# A nanobody against a PaaI family thioesterase

The target is a bacterial PaaI family thioesterase: MEELDSRYERIIRLRSDPSTFYALLGMRVEKLEEGRSCMALPVEKKHLNAGGVVHGGALASLADAAIAAALATLMDLQRESMITVEMKINYLAPVREGLVRAEGEVIQKGKSIAVGEACLYDAGGKMVAKATATFMIRQRA

The starting nanobody (both chains are numbered sequentially): QVQLVESGGGLVQAEGSLRLSCLVSGDVDFTAPIGWYRQAPGKQREFVARIDSRGRTKYADSVRGRFTISKDNSKKTLYLQMGSLQPEDTAVYYCRLFWRTFYWGQGTQVTVSS

Folding the sequences together gives this model.
């Protein structure tokens, strides 16, 4: 139980570094608990496609990050690493402004393979995307 | 800014009861994971109890069956009902919330005399 706080601090720190992809897009961690996460993406002009809606790639990036953060809460990050193997995402509604919130959850975790999902919501609580992903877990050398 | 303020501590006889409160204020989602930790003199801070984002509770083995955690979302207040108190429960009790980062209260002293 005490390891959980140290793990969460590491997860936040690694995702708060200004030189990372998380910072490039402006994603941040909002909640962590065992096997679950919430991440947020405040919408900016740089996230929009030519039609003025949030690019599907930005939403996919947020979904992947949310599932990975959820999985990280269940891992020993000093001994284990993860990589996304596959993700499927369905875009359900456009987002033009405000905030996108992604709720990530681990559905099943084995020794080498984990499956998770993310539901993405706009500021009003409407679901705008849903993703499922498979991760590979490997031991570090 | 997020603030956590504990209250309800004090001196109590062994086998007695206390109820701690933690009032949470500021820009925070009160469905965020929230719980209690404690630190006895000369020891490291240890987990006591928490409520996760789904409302499920978890307790340290040393307090299971004696302590009950609960919260009132409308009052943004977390509670710890402590029963069957023993001298080894003497500690400063801290409220902790995770919302974008960890927030800690200032703590409230609980002293259990034999």

All structures and outcomes here come from computed predictions of the interface, not from measurement.

## CDR3 and CDR1 along the target's strand

We begin with R100T, taking the starting design as the reference. The binder's R100 in CDR3 packs against R28 and E30 on a target strand, making a salt bridge and a backbone hydrogen bond with E30. Predicted binding is diminished by the substitution. No reliable pose emerges; threonine is probably too short to cover this surface.

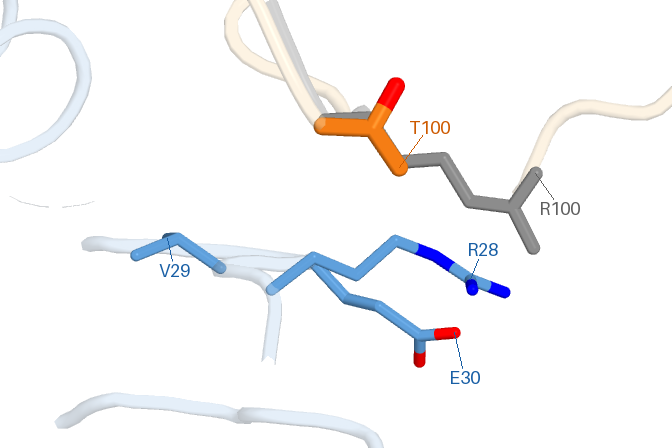
R100T beside target R28, V29 and E30, with the old side chain gray, the new one orange and target residues blue. These views use one predicted model apiece and draw its polar contacts as dashes; the text follows the consensus of the predictions, so the two can differ.

The next candidate combines T31V and A32V in CDR1. T31 hydrogen-bonds to the target's K31, which A32 only grazes. The predicted effect is affinity-reducing, and the binder's placement becomes uncertain. Losing the hydroxyl or crowding position 32 could be responsible.

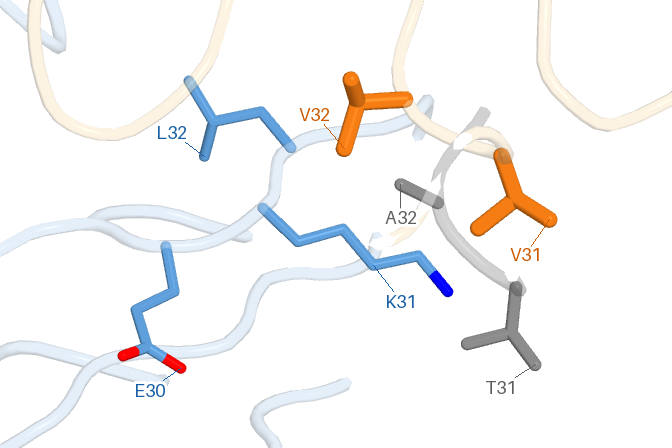
T31V and A32V with target E30, K31 and L32.

Consider P33L in CDR1 with W99Y in CDR3. P33 rests on the target's E33, and W99 on its E30 and K31. Predicted binding improves greatly, and this candidate becomes the reference. L33 reaches Y8 on the target's helix, while Y99 packs on K31. The binder's R50 gains packing on target L4 and its R56 a hydrogen bond to the backbone of target E34, though some packing by F47, F98 and F102 is lost. Leucine against an aromatic ring is a plausible gain, but the credit belongs to the pair.

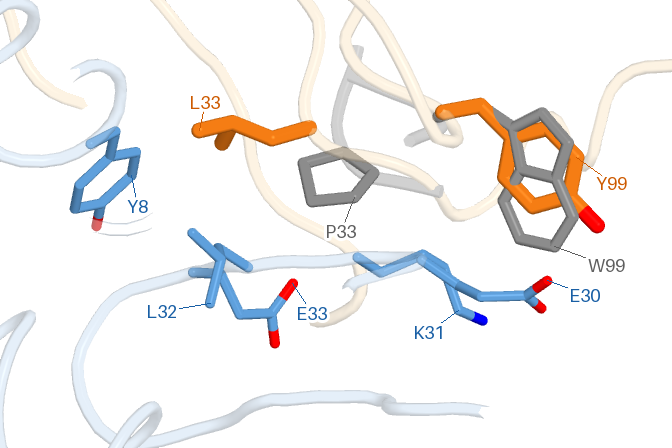
P33L and W99Y with target Y8, E30, K31, L32 and E33.

## CDR2 beside the target's E33

Here S53R is examined. The binder's S53 hydrogen-bonds to target E33 through both backbone and side chain, and also to target R36. Predicted binding is sharply diminished, with no dependable pose. Arginine might seem a natural partner for E33, but it probably cannot fit where serine does, and it brings positive charge toward R36.

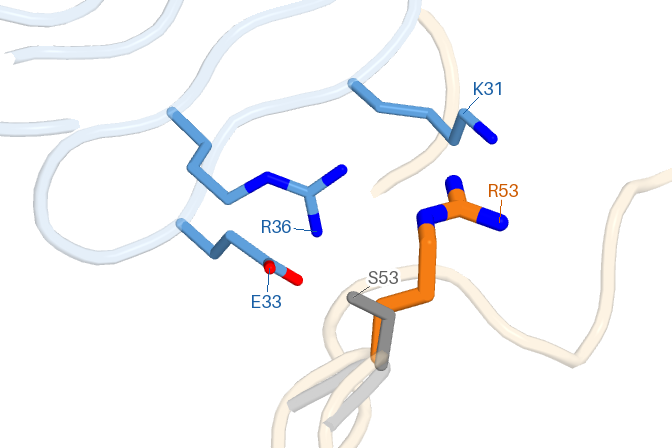
S53R, overlaid on the reference pose, with target K31, E33 and R36.

## CDR3 between the helix and the strand

F98G and R100V are tested together. The binder's F98 lies between target I12 on the helix and V29, E30 and K31 on the strand, while R100 pairs with E30. The pair is predicted to be strongly affinity-reducing, and the model cannot settle on a complex. Both side chains shrink, probably leaving too little to pack, and glycine may also loosen the loop.

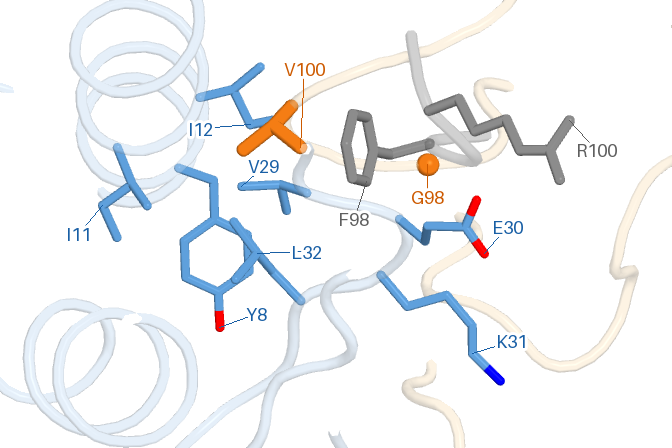
F98G and R100V, overlaid on the reference pose, with target Y8, I11, I12 and V29 to L32.

The same positions now receive F98Y and R100G, altering the ring that touches target I12 and the arginine that pairs with target E30. Predicted binding worsens greatly, again without a trustworthy pose. A hydroxyl may be unwelcome in the greasy site at 98, or the missing side chain at 100 may be explanation enough.

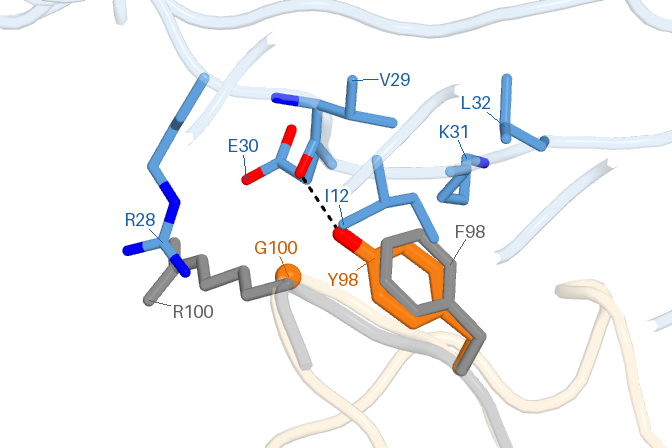
F98Y and R100G with target I12 and R28 to L32.

Here R100F is examined alone. The arginine has its salt bridge to target E30, but also sits near the like-charged R28. Predicted binding is enhanced, and the candidate becomes the reference. F100 keeps the backbone hydrogen bond to E30 and packs across target R28, E30 and A40; the binder's Y99 also gains packing on E30. Charged residues have nonpolar stems, and covering these with a flat ring, free of repulsion from R28, seems worth more than the salt bridge.

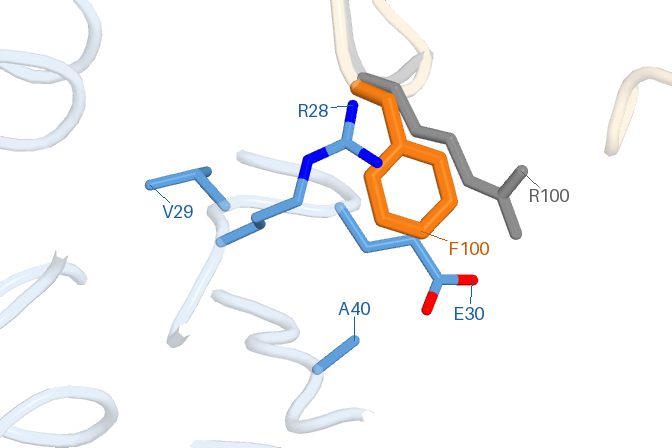
R100F with target R28, V29, E30 and A40.

F100N replaces the ring lying over target R28, E30 and A40 with a small amide. The prediction is affinity-reducing. N100 retains its packing and backbone bond with E30 and adds a hydrogen bond to R28, but does not reach A40. An exposed hydrogen bond, competing with water, probably cannot repay the lost coverage.

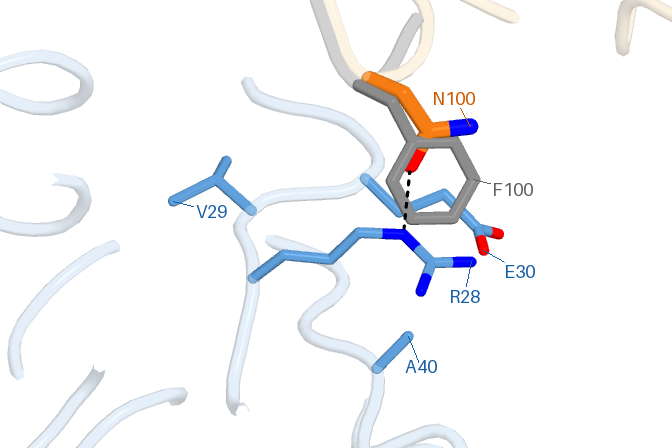
F100N with target R28, V29, E30 and A40.

We turn to F98L. In the reference, F98 touches the target's I12, V29 and K31. Predicted binding improves, and this candidate is the new reference. L98 packs on target Y8, I12 and L32, a more uniformly hydrophobic set, suggesting that a branched chain fits this recess better than a rigid ring. CDR2 adjusts too: S53 regains a hydrogen bond to target R36, and R56 takes over from R54 a salt bridge to target E33.

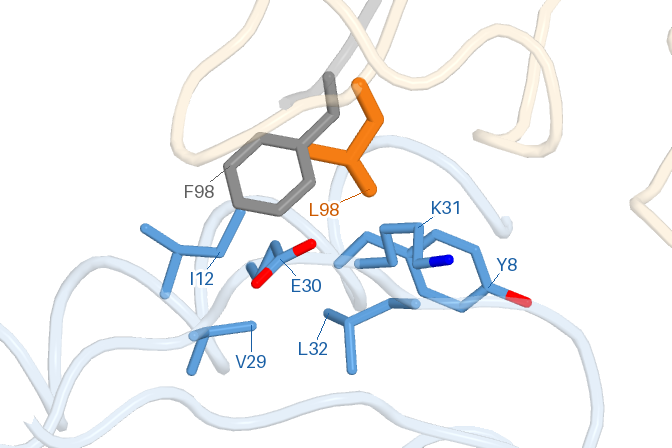
F98L with target Y8, I12 and V29 to L32.

Here Y99F is examined, removing only the hydroxyl from a tyrosine that packs on target E30. Predicted binding is greatly diminished, and no convincing pose remains. The hydroxyl appears to matter, but it has no identified hydrogen bond to the target, so the contacts do not explain the result.

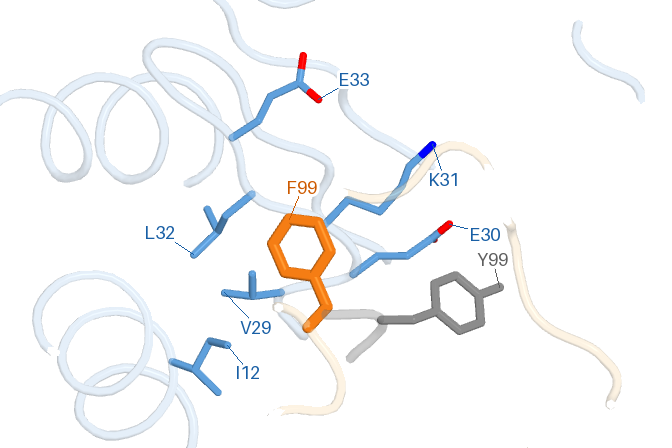
Y99F, overlaid on the reference pose, with target I12 and V29 to E33.

## The three loops around the strand

One candidate joins D29E in CDR1 to F100L in CDR3. D29 forms a salt bridge with target K31 while lying near E30, and F100 covers target R28, E30 and A40. The predicted effect is strongly affinity-reducing, with the docking left uncertain. Both substitutions look conservative, yet a longer acid may misplace its charge and leucine lacks a flat face. Their effects cannot be separated.

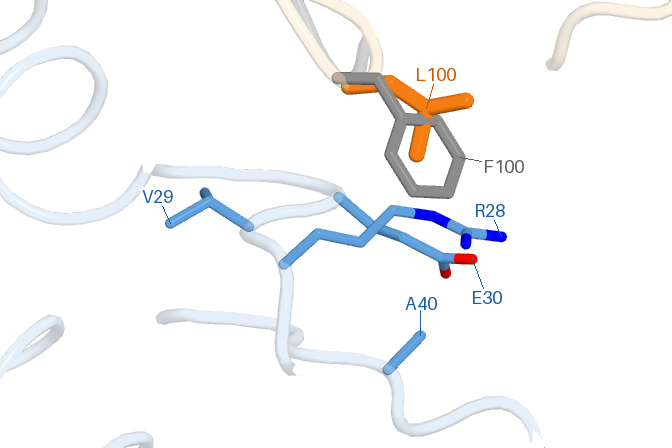
F100L with target R28, V29, E30 and A40.

Next come L33I in CDR1 and R54N in CDR2. L33 packs on target Y8, while R54 lies against target R36 and forms a salt bridge with E105. Predicted binding worsens markedly, and the model offers no secure arrangement. Asparagine cannot keep the salt bridge, and isoleucine, branching nearer the backbone, may meet Y8 poorly; either could contribute.

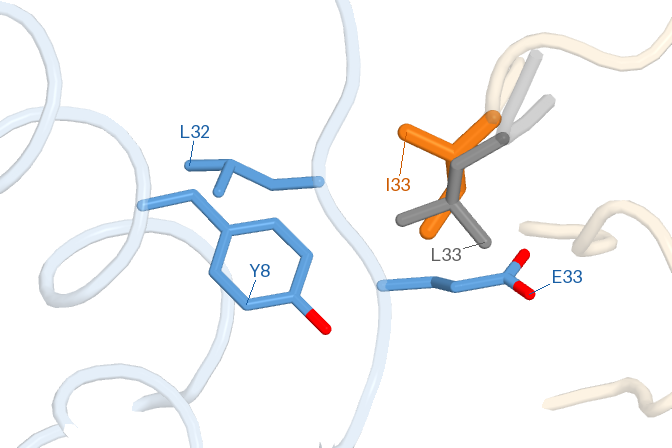
L33I with target Y8, L32 and E33.

Here F100T is examined, exchanging the ring over target R28, E30 and A40 for a short, branched side chain. Predicted binding is heavily diminished, with no credible pose. Threonine generally suits strands, so its showing at this position, against both arginine and phenylalanine, suggests that side-chain coverage matters more than strand preference.

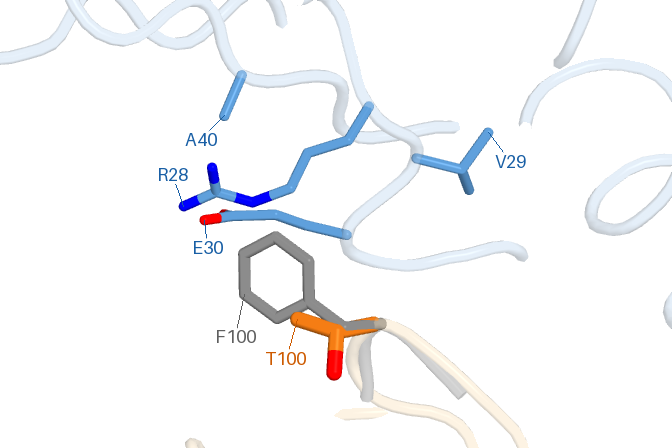
F100T with target R28, V29, E30 and A40.

L33N and F100M together alter the residues that pack on target Y8 and on the patch of R28, E30 and A40. They are predicted to be affinity-reducing. N33 trades Y8 for a hydrogen bond to the backbone of target L32. M100 keeps R28 and E30 but misses A40, and the binder's L98 loses target I12 and L32. Thinner hydrophobic packing is the likely cost, though neither substitution is isolated.

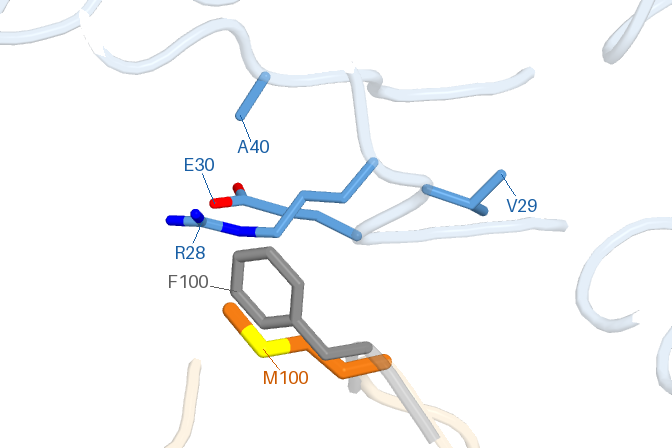
F100M with target R28, V29, E30 and A40.

Y99W restores the starting residue in place of the tyrosine resting on target E30. Predicted binding worsens greatly. W99 touches both E30 and K31, but the binder's D29 loses its packing on K31 and its R56 loses the bond to the backbone of target E34. The larger ring may shift neighboring loops. Tyrosine is thus preferred here to both other aromatics tried, and may have contributed to the earlier gain made with P33L.

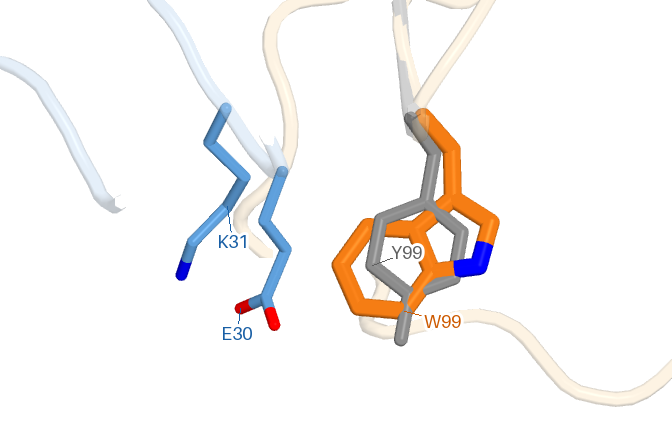
Y99W with target E30 and K31.

## CDR1 around the target's K31

Here D29R is examined, reversing the charge of a residue that pairs with target K31 and lies near target E30. Predicted binding is greatly diminished. R29 forms salt bridges with the target's E30 and E103, but also approaches its positively charged R101. The binder's T31 and A32 lose hold of K31, and S53 loses its bond to target R36. The new ion pairs apparently cannot replace the network around K31.

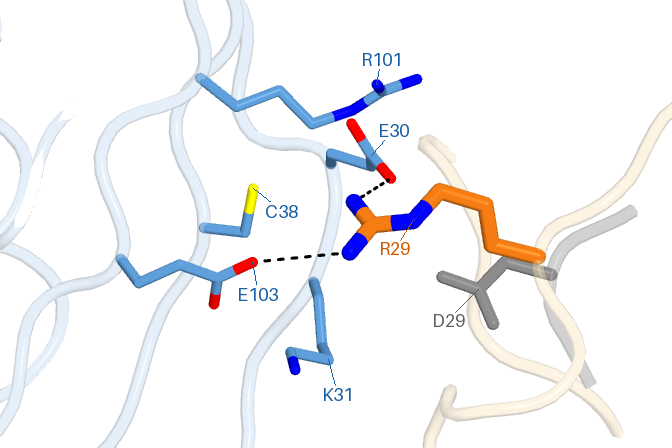
D29R with target E30, K31, C38, R101 and E103.

T31E places an acid where the binder's threonine hydrogen-bonds to target K31. The prediction is strongly affinity-reducing. E31 finds no stable partner on the target, while D29 loses its packing on K31 and S53 its bond to target R36. Glutamate is probably too long for this spot: opposite charges help only when geometry lets them meet.

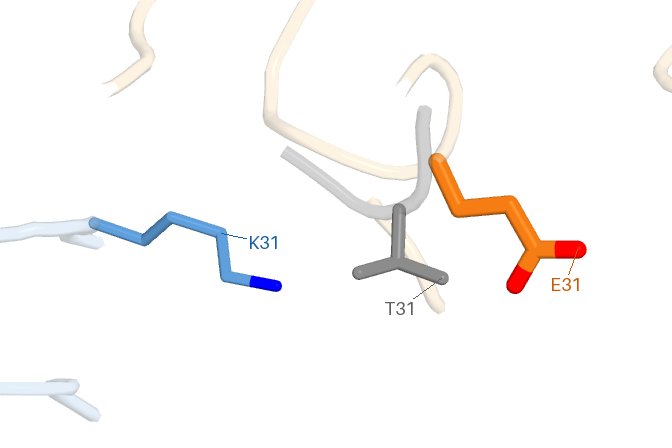
T31E with target K31.

## The interface as a whole

The best design carries P33L, F98L, W99Y and R100F. It is predicted to bind far better than the starting nanobody, with a confidently modelled interface.

Its sequence is: QVQLVESGGGLVQAEGSLRLSCLVSGDVDFTALIGWYRQAPGKQREFVARIDSRGRTKYADSVRGRFTISKDNSKKTLYLQMGSLQPEDTAVYYCRLLYFTFYWGQGTQVTVSS

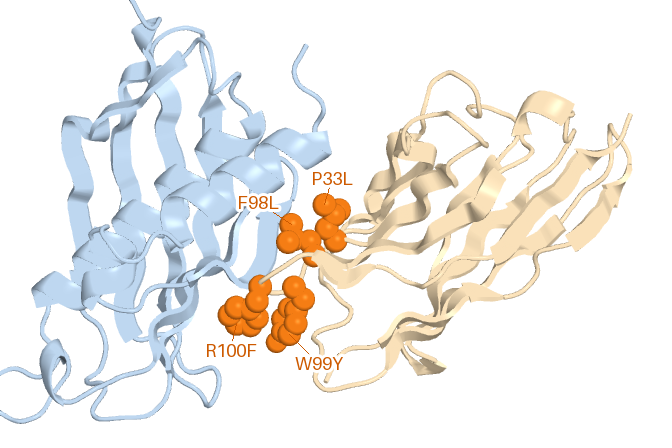
The final complex, with the target pale blue, the binder pale orange and side chains that differ from the start as orange spheres.

The predictions favor a binder that grips both the target's helix and its neighboring strand. Leucine at 98 fits against target Y8, I12 and L32, supported by leucine at 33 on Y8. Position 99 prefers tyrosine. Position 100 prefers the broad face of phenylalanine over target R28, E30 and A40, with its backbone bonded to E30.

Short polar residues suit the sites around this packing: D29 and T31 at target K31, and S53 at target E33 and R36. The binder's R50, R54, R56 and R96 form modelled salt bridges to target E34, E105, E33 and D5 respectively, although none is tested alone.

The predictions argue against small side chains at 100, phenylalanine or tryptophan at 99, and long charged residues at 29, 31 or 53, even where an opposite charge lies nearby on the target.